The target is a nucleotide-binding universal stress protein of the UspA family, from Mucilaginibacter.

Target sequence: MKKILVLTDYTYNANHAAAAAIPLGAKLHANILLFNTFLSHPVLSELGGTPYDAELLIWVDESKGKITDLKKHLEKLVAKVPHREHRPSVDCLREEGSLQYQLKFLLERKDIELIIMGARSGTTIEHLLIGSDNSTVINQTNRPVLIIPESANLKKIKKVTVACDFDEGDLNAVHYLTKLGRLFDFQLEILHVSLWGDSDSREIEMKTKFSNRVKRYRYPKISYHNISGKELPARLNRYCEENQSDLLVLVHDHHSFLSRLFKGSNANAQLTNQQIPVIPSGM

Starting minibinder: SQVEEAEKFLDHFAEVYTGLSLEFAEQVVRFVRYKADKEGGLSKEQKERIEELAEDFIERVKSRQ

Predicted complex (target, then binder):
């Protein structure tokens, strides 16, 4: 049975992201694996000498019950899934050690199809991709990583936007999204992000080749759109808000595209209304 | 304020435990984030400031590796 891996640190945003796994598991015929890492016994000799030390030690000791509480919460949501749909089972796994270290072994499993994690309010696309727990997970795997901001509405996915520049890795992301689209019946927007100075004739040729390959996926709800100019992260967020996009997909490992997207841009773009799946180009 | 408390908490671990492992430092940050989340009522700016403090703390620990 396929598994959706849900990473949690028990915050509100992590619990919010975990709840999204239930409708996804129902549609994907997948079960849920909750995953948390911890240090069960800090070995520093001076812990317990100050109120700060004591506070941390108490929290670490209490955290082993929190994954069970989250499981029970999710099982209540599963009870609301219609009987005609798959009702995901929810399992827990806690491992001692760092998230990066323990994920290395966990991701050797072949049954993990999707990873879900939360993002804090105000997290920028730049922070998501560079120097965060989210970036650590994204960089360790070629599996889809669904990052759910705490402000996101998870009730129905009607429109999905993939930002691309018509490269080969973008085809893999679109292929995956057409498979999801057959299950969720969403509109798939392929959004070309043009930088100033790009050749119009080369772009037209690339678009033509790309669209011909995409037609072979036979998904009927595809449209093509374009944005261009400066401050592309902010324009990308604005586009998604104005066009009622429910998910924004960015292709991980698309260095030239991502580098151009952030070069000279304002890093203030926020994850406000978007679930941001990151699909590695090597899928 | 919650931001000042988070800063003092992180400074305690950075200054008292100069040999802190990265694994333990990451757990300290997870607790700071959890505590900020539990308290509620923090503005967007305050949450962003706490994230900056946490990132700075991790970089301080990494620089000692």
């Amino acid at each position: 049975m396929k598994k959706i891996l849900v990473l949690t640190d028990y915050t509100y945003n992590a619990n919010h992201a975990a709840a999204a796994a239930i409708p996804l598991g129902a549609k994907l015929h997948a079960n849920i694996l909750l995953f948390n890492t911890f240090l069960s016994h800090p070995v520093l000799s001076e812990l317990g000498g100050t109120p700060y030390d004591a506070e941390l030690l108490i929290w670490v000791d209490e955290s082993k019950g929190k994954i069970t509480d989250l499981k029970k919460h999710l099982e209540k949501l599963v009870a609301k899934v219609p009987h005609r749909e798959h009702r995901p089972s929810v399992d827990c796994l806690r491992e001692e050690g760092s998230l990066q270290y323990q994920l290395k072994f966990l991701l050797e499993r072949k049954d993990i199809e999707l990873i879900i994690m939360g993002a804090r309010s105000g997290t920028t696309i730049e922070h998501l991709l560079i120097g965060s727990d989210n970036s650590t997970v994204i960089n360790q795997t070629n599996r889809p990583v669904l990052i759910i901001p705490e402000s996101a509405n998870l009730k129905k996915i009607k429109k999905v936007t993939v930002a691309c520049d018509f490269d080969e890795g973008d085809l893999n992301a679109v292929h995956y999204l057409t498979k999801l689209g057959r299950l969720f019946d969403f509109q798939l927007e392929i959004l070309h992000v043009s930088l100033w100075g790009d050749s119009d004739s080369r772009e037209i040729e690339m678009k033509t080749k790309f669209s011909n390959r995409v037609k072979r996926y036979r998904y009927p709800k595809i449209s093509y759109h374009n944005i261009s100019g400066k401050e592309l992260p902010a324009r990308l967020n604005r586009y998604c808000e104005e066009n009622q996009s429910d998910l924004l997909v960015l292709v991980h490992d698309h260095h030239s595209f991502l580098s151009r997207l952030f070069k000279g841009s304002n890093a203030n773009a926020q994850l406000t209304n978007q679930q941001i799946p990151v699909i590695p180009s090597g899928m | 304020s919650q931001v000042e408390e988070a800063e003092k908490f992180l400074d305690h671990f950075a200054e008292v435990y100069t040999g802190l492992s990265l694994e333990f430092a990451e757990q300290v940050v997870r607790f700071v984030r959890y505590k900020a989340d539990k308290e509620g009522g923090l503005s967007k700016e305050q949450k962003e400031r706490i994230e900056e403090l946490a990132e700075d703390f991790i970089e301080r620990v990494k620089s000692r590796q």

Every structure and change in binding here is predicted, not measured.

The first design carries E to R at position 26 and E to Y at position 51, and is predicted to bind far worse than the starting binder, our initial reference. Binder E26 only grazes target S98, while E51 forms a salt bridge with target R120. Tyrosine cannot supply that charge, a possible cause, but the variant has no reliable bound structure to inspect.

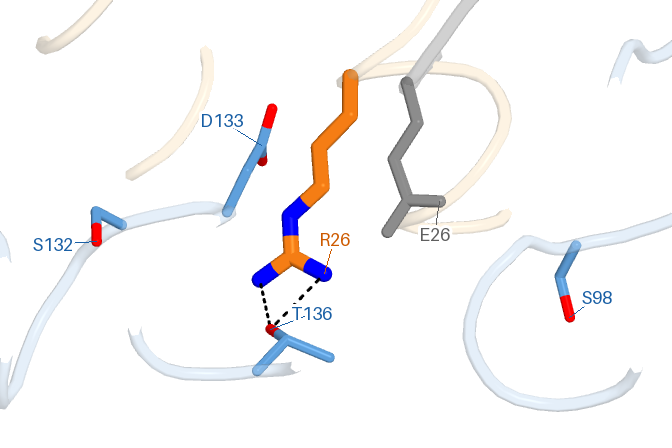
E to R at position 26 near target S98, S132, D133 and T136, with the old side chain gray, the new one orange and target residues blue. The close-ups each come from a single predicted structure, whose polar contacts are dashed; the text counts only contacts that most of the models share.

H to Y at position 12, with Y to F at position 17, hinders predicted binding. The new tyrosine keeps the histidine's hydrogen bond to target D53 but loses the one to T50. In the binder's loop, F17 lacks the hydroxyl that also bonded to D53, and trades target L44 and L47 for V43. These polar contacts probably matter.

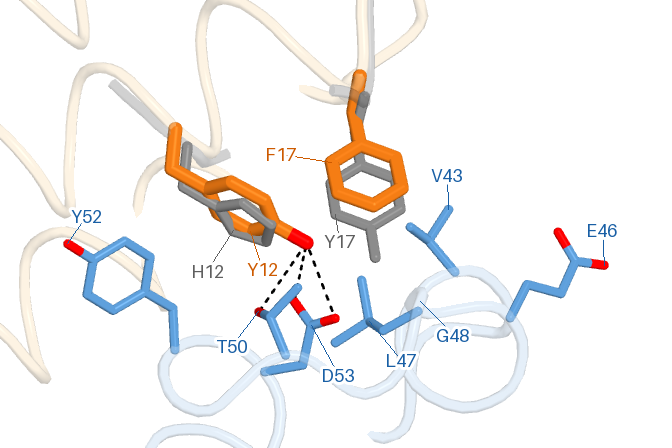
H to Y at position 12 and Y to F at position 17, with target V43, L47, T50, Y52 and D53.

When F to L at position 31 and E to K at position 48 are introduced, the modelled complex is tighter. In helix 2, leucine lies against target E55, L56 and W59, just as phenylalanine did, while position 48 stays peripheral. Binder F9, L22 and E23 gain contacts, perhaps through a shift in fit. Neither edit can be credited alone, and both enter the new reference.

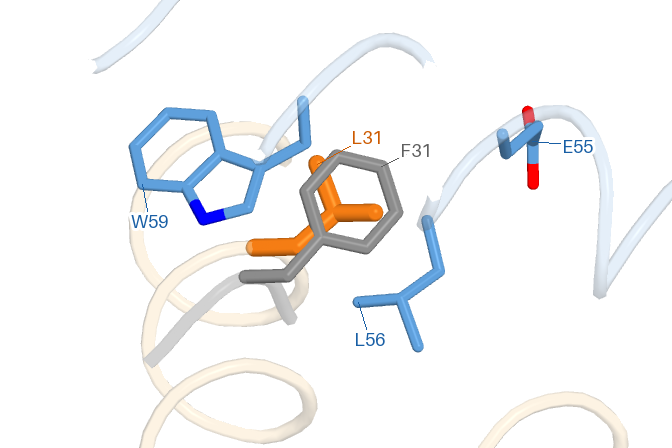
F to L at position 31, with target E55, L56 and W59.

With Q to G at position 27 and R to Y at position 30, the binder is expected to associate far less readily, and no dependable complex emerges. In the reference, Q27 hydrogen-bonds to target W59 and the T37 backbone, and R30 to N36 and T37. Both sets of bonds are at risk, and glycine also tends to destabilize helices.

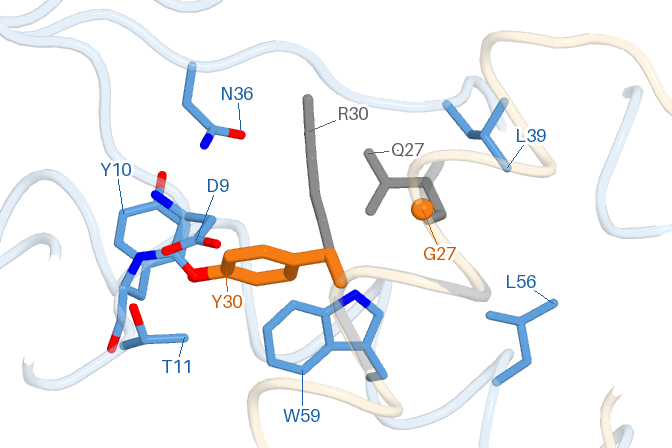
Q to G at position 27 and R to Y at position 30, overlaid on the reference pose near target N36, L39 and W59.

Next come R to K at position 33 and E to N at position 51; predicted binding is greatly diminished. Binder R33 pairs with target D133 and, like E51, rests against target R120. Lysine keeps the charge but not the flat guanidinium group, and asparagine is neutral. Either might upset this charged cluster, though the variant's placement is too uncertain to tell.

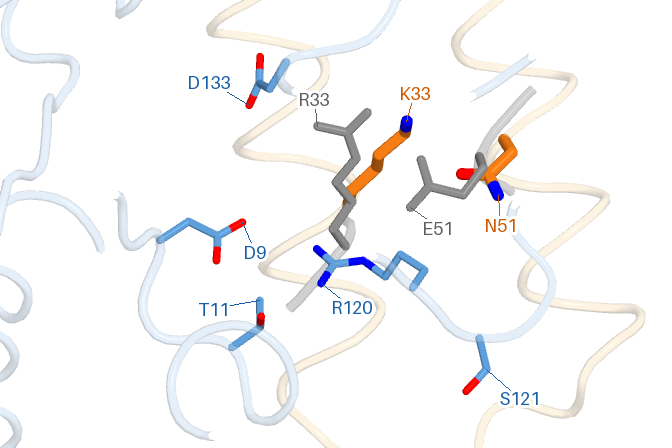
R to K at position 33 and E to N at position 51, with target R120, S121 and D133.

Given Q to K at position 27 and K to I at position 62, the binder is computed to hold the target far more loosely, with no clear binding mode. Binder K62 only brushes target Q100 and T136. Position 27 is more engaged, and lysine there cannot accept a hydrogen bond from the target's W59 ring, which may contribute.

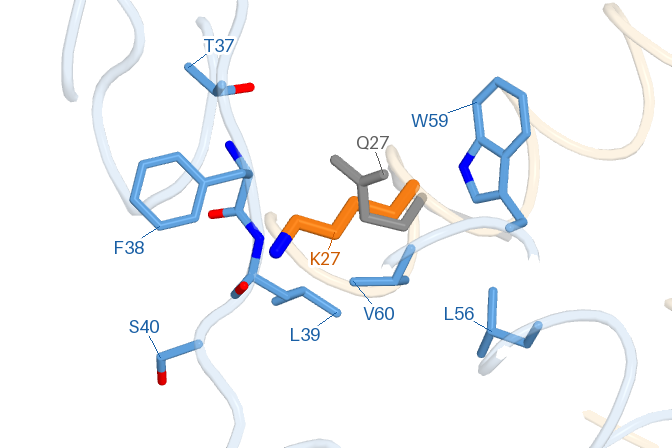
Q to K at position 27, overlaid on the reference pose near target T37, L39 and W59.

A design carrying F to L at position 24 and Q to E at position 27 outperforms the reference in predicted binding. Leucine keeps target V43 and L47 but gives up L39 and L56. Glutamate loses the T37 backbone bond, retains L39 and the W59 hydrogen bond, and reaches V60. Binder E23 also gains hydrogen bonds to target S40, so the pair may let helix 2 settle better. This becomes the reference.

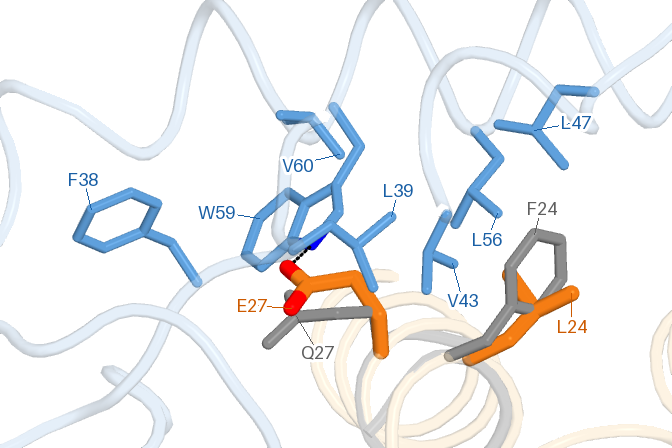
F to L at position 24 and Q to E at position 27, with target L39, V43, L47, W59 and V60.

F to Y at position 13, together with L to Y at position 24, severely hinders modelled binding, leaving no trustworthy complex. Binder F13 lies against target Y52 and L56, and L24 against V43 and L47. Each edit brings a hydroxyl to a largely nonpolar patch, where burying it could be costly.

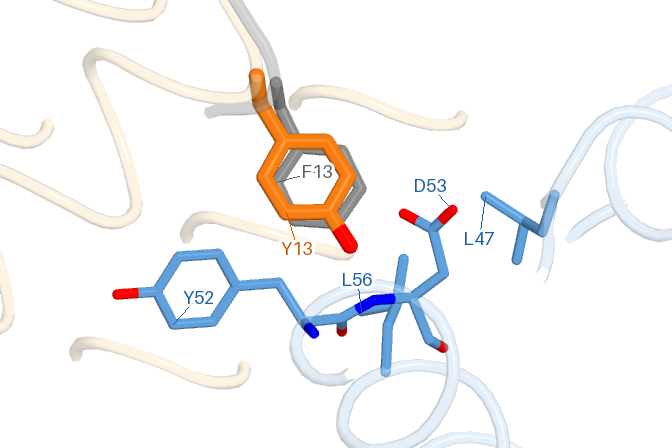
F to Y at position 13, overlaid on the reference pose near target L47, Y52, D53 and L56.

When H to Y at position 12 is paired with E to I at position 27, the predicted complex is far weaker and its geometry unresolved. Tyrosine at 12 earlier lacked the bond to target T50, and isoleucine cannot hydrogen-bond to target W59. The two losses may compound.

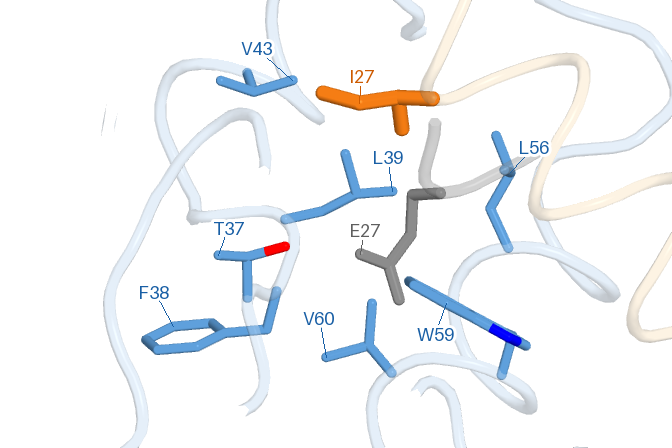
E to I at position 27, with target L39, W59 and V60.

With T to D at position 18 and E to L at position 27, the binder is expected to associate far less readily and finds no convincing placement. Loop residue T18 has no stable target contact. Leucine, like isoleucine, removes the acceptor for target W59, suggesting that hydrophobicity is not enough at 27, although aspartate could also disturb the loop.

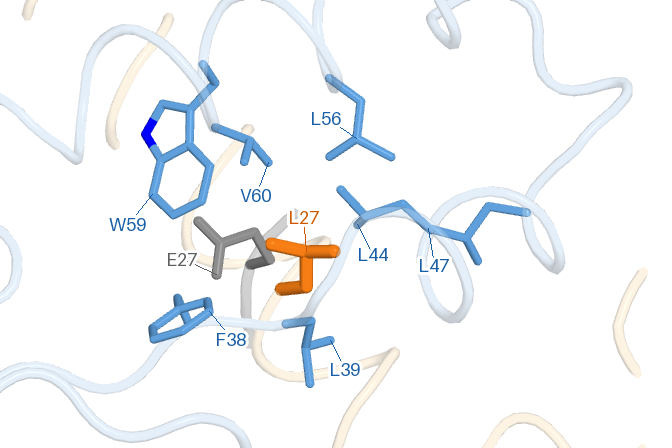
E to L at position 27, with target L39, L56, W59 and V60.

Now take F to Y at position 9 and Y to S at position 34; computed binding is sharply diminished. Binder F9 touches target Y52 and E55, while Y34 lies against W59 and hydrogen-bonds to K66. Serine is probably too short for either role, but no credible complex is available to check.

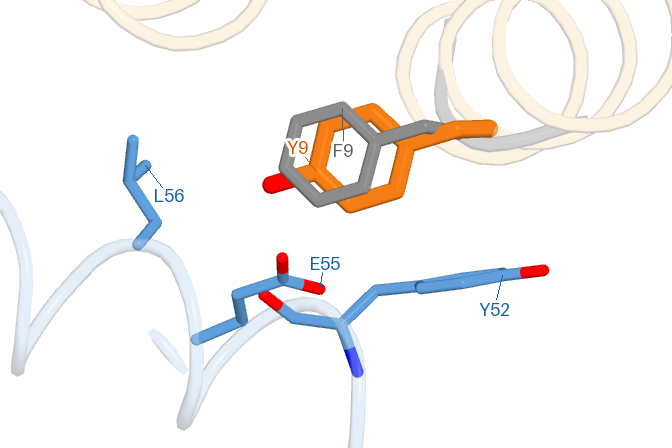
F to Y at position 9, overlaid on the reference pose near target Y52, E55 and L56.

After L to F at position 24 and K to M at position 35, the binder is predicted to grip far more loosely, without a well-defined arrangement. Phenylalanine at 24 was tolerated in earlier references, so suspicion falls on losing the salt bridge from K35 to target E55. The ring might also fit less well beside binder E27.

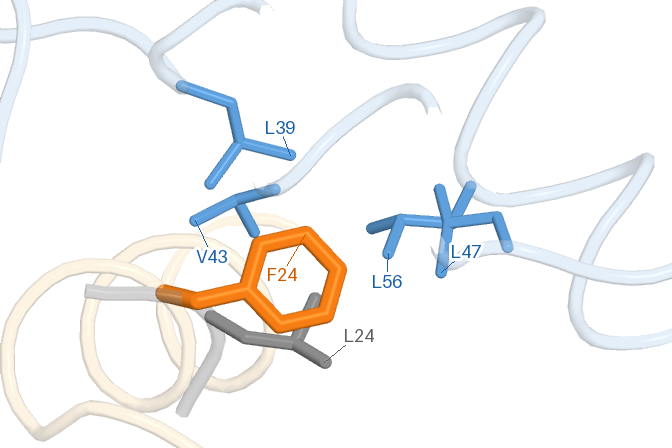
L to F at position 24, overlaid on the reference pose near target L39, V43, L47 and L56.

The design with S to M at position 21 and E to V at position 55 falls far below the reference in predicted binding and cannot be placed reliably. Binder S21 only skims target V43, but the binder's E55, in helix 3, hydrogen-bonds to target H127. Valine cannot do this and suits helices less well, so it is a plausible cause.

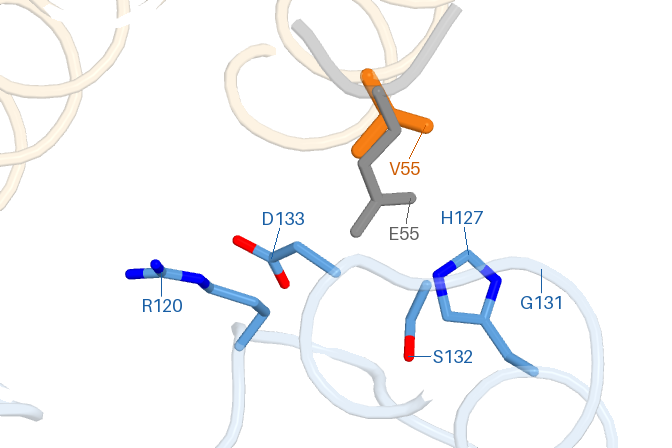
E to V at binder position 55, with target R120, H127 and D133.

V to K at position 16, with L to F at position 31, is roughly neutral for predicted binding. Where valine had no lasting contact, lysine adds a salt bridge to target D53 and a hydrogen bond to the G48 backbone, while binder Y17 switches its backbone partner from G48 to E46. Phenylalanine meets the same residues as leucine. Gains and losses may cancel, and the reference stays.

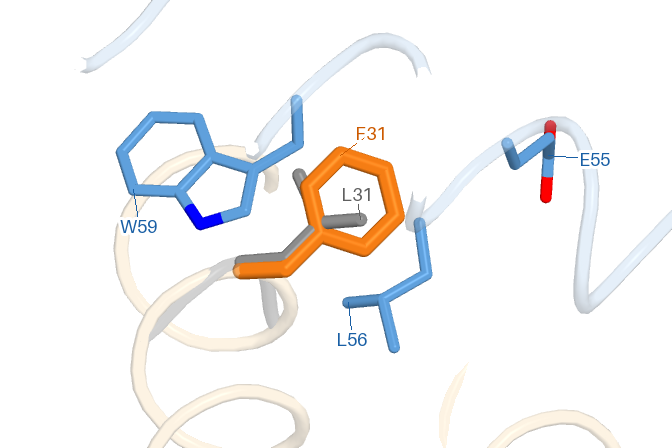
L to F at position 31, with target E55, L56 and W59.

When E to L at position 23 and E to D at position 55 are introduced, the modelled complex is far weaker. Binder E23 hydrogen-bonds to target S40 and touches L39, V43, G97 and S98; leucine keeps only S98. The shorter aspartate loses the hydrogen bond to target H127, and binder L22 also loses its contacts. Both polar anchors are gone, which likely explains the drop.

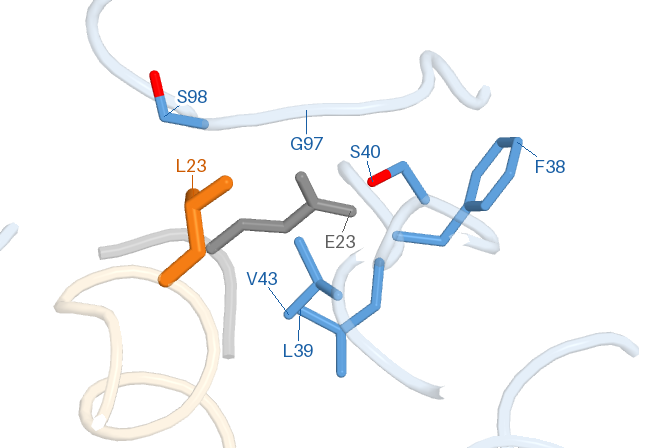
E to L at position 23, with target L39, S40, V43, G97 and S98.

The best design carries L24, E27, L31 and K48, and is predicted to bind far better than the start, with a confidently modelled interface.

Final sequence: SQVEEAEKFLDHFAEVYTGLSLELAEEVVRLVRYKADKEGGLSKEQKKRIEELAEDFIERVKSRQ

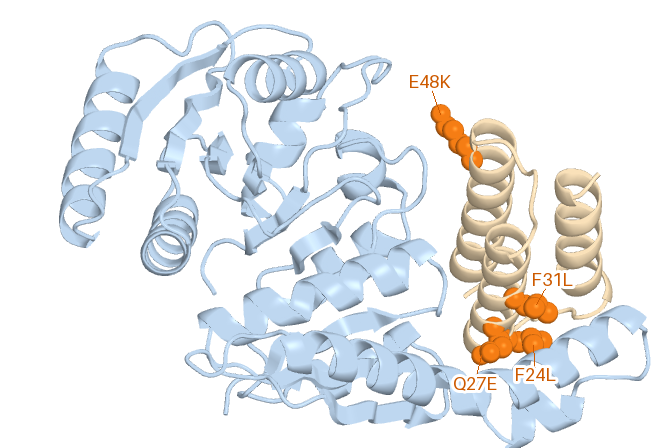
The final complex, with the target pale blue, the binder pale orange and side chains that differ from the start as orange spheres.

Because the edits came in pairs, preferences at single positions remain inferences. The predictions favor an interface centered on binder helix 2, with leucine at 24 against target V43 and L47, leucine or perhaps phenylalanine at 31 against L56 and W59, and Y34 beside W59 and K66. Binder F9 and F13 cover target Y52.

Among these nonpolar contacts, the models favor polar side chains with the right reach. Binder E27, or glutamine, serves target W59; E23 serves S40; R30 serves N36 and T37; and H12 and Y17 serve D53. Binder R33 and K35 pair with target D133 and E55, while binder E51 and E55 meet target R120 and H127.

The predictions argue against shortening these side chains, making them hydrophobic, or adding hydroxyls at the nonpolar contacts. Even swaps that preserve charge appear in designs expected to bind much more weakly.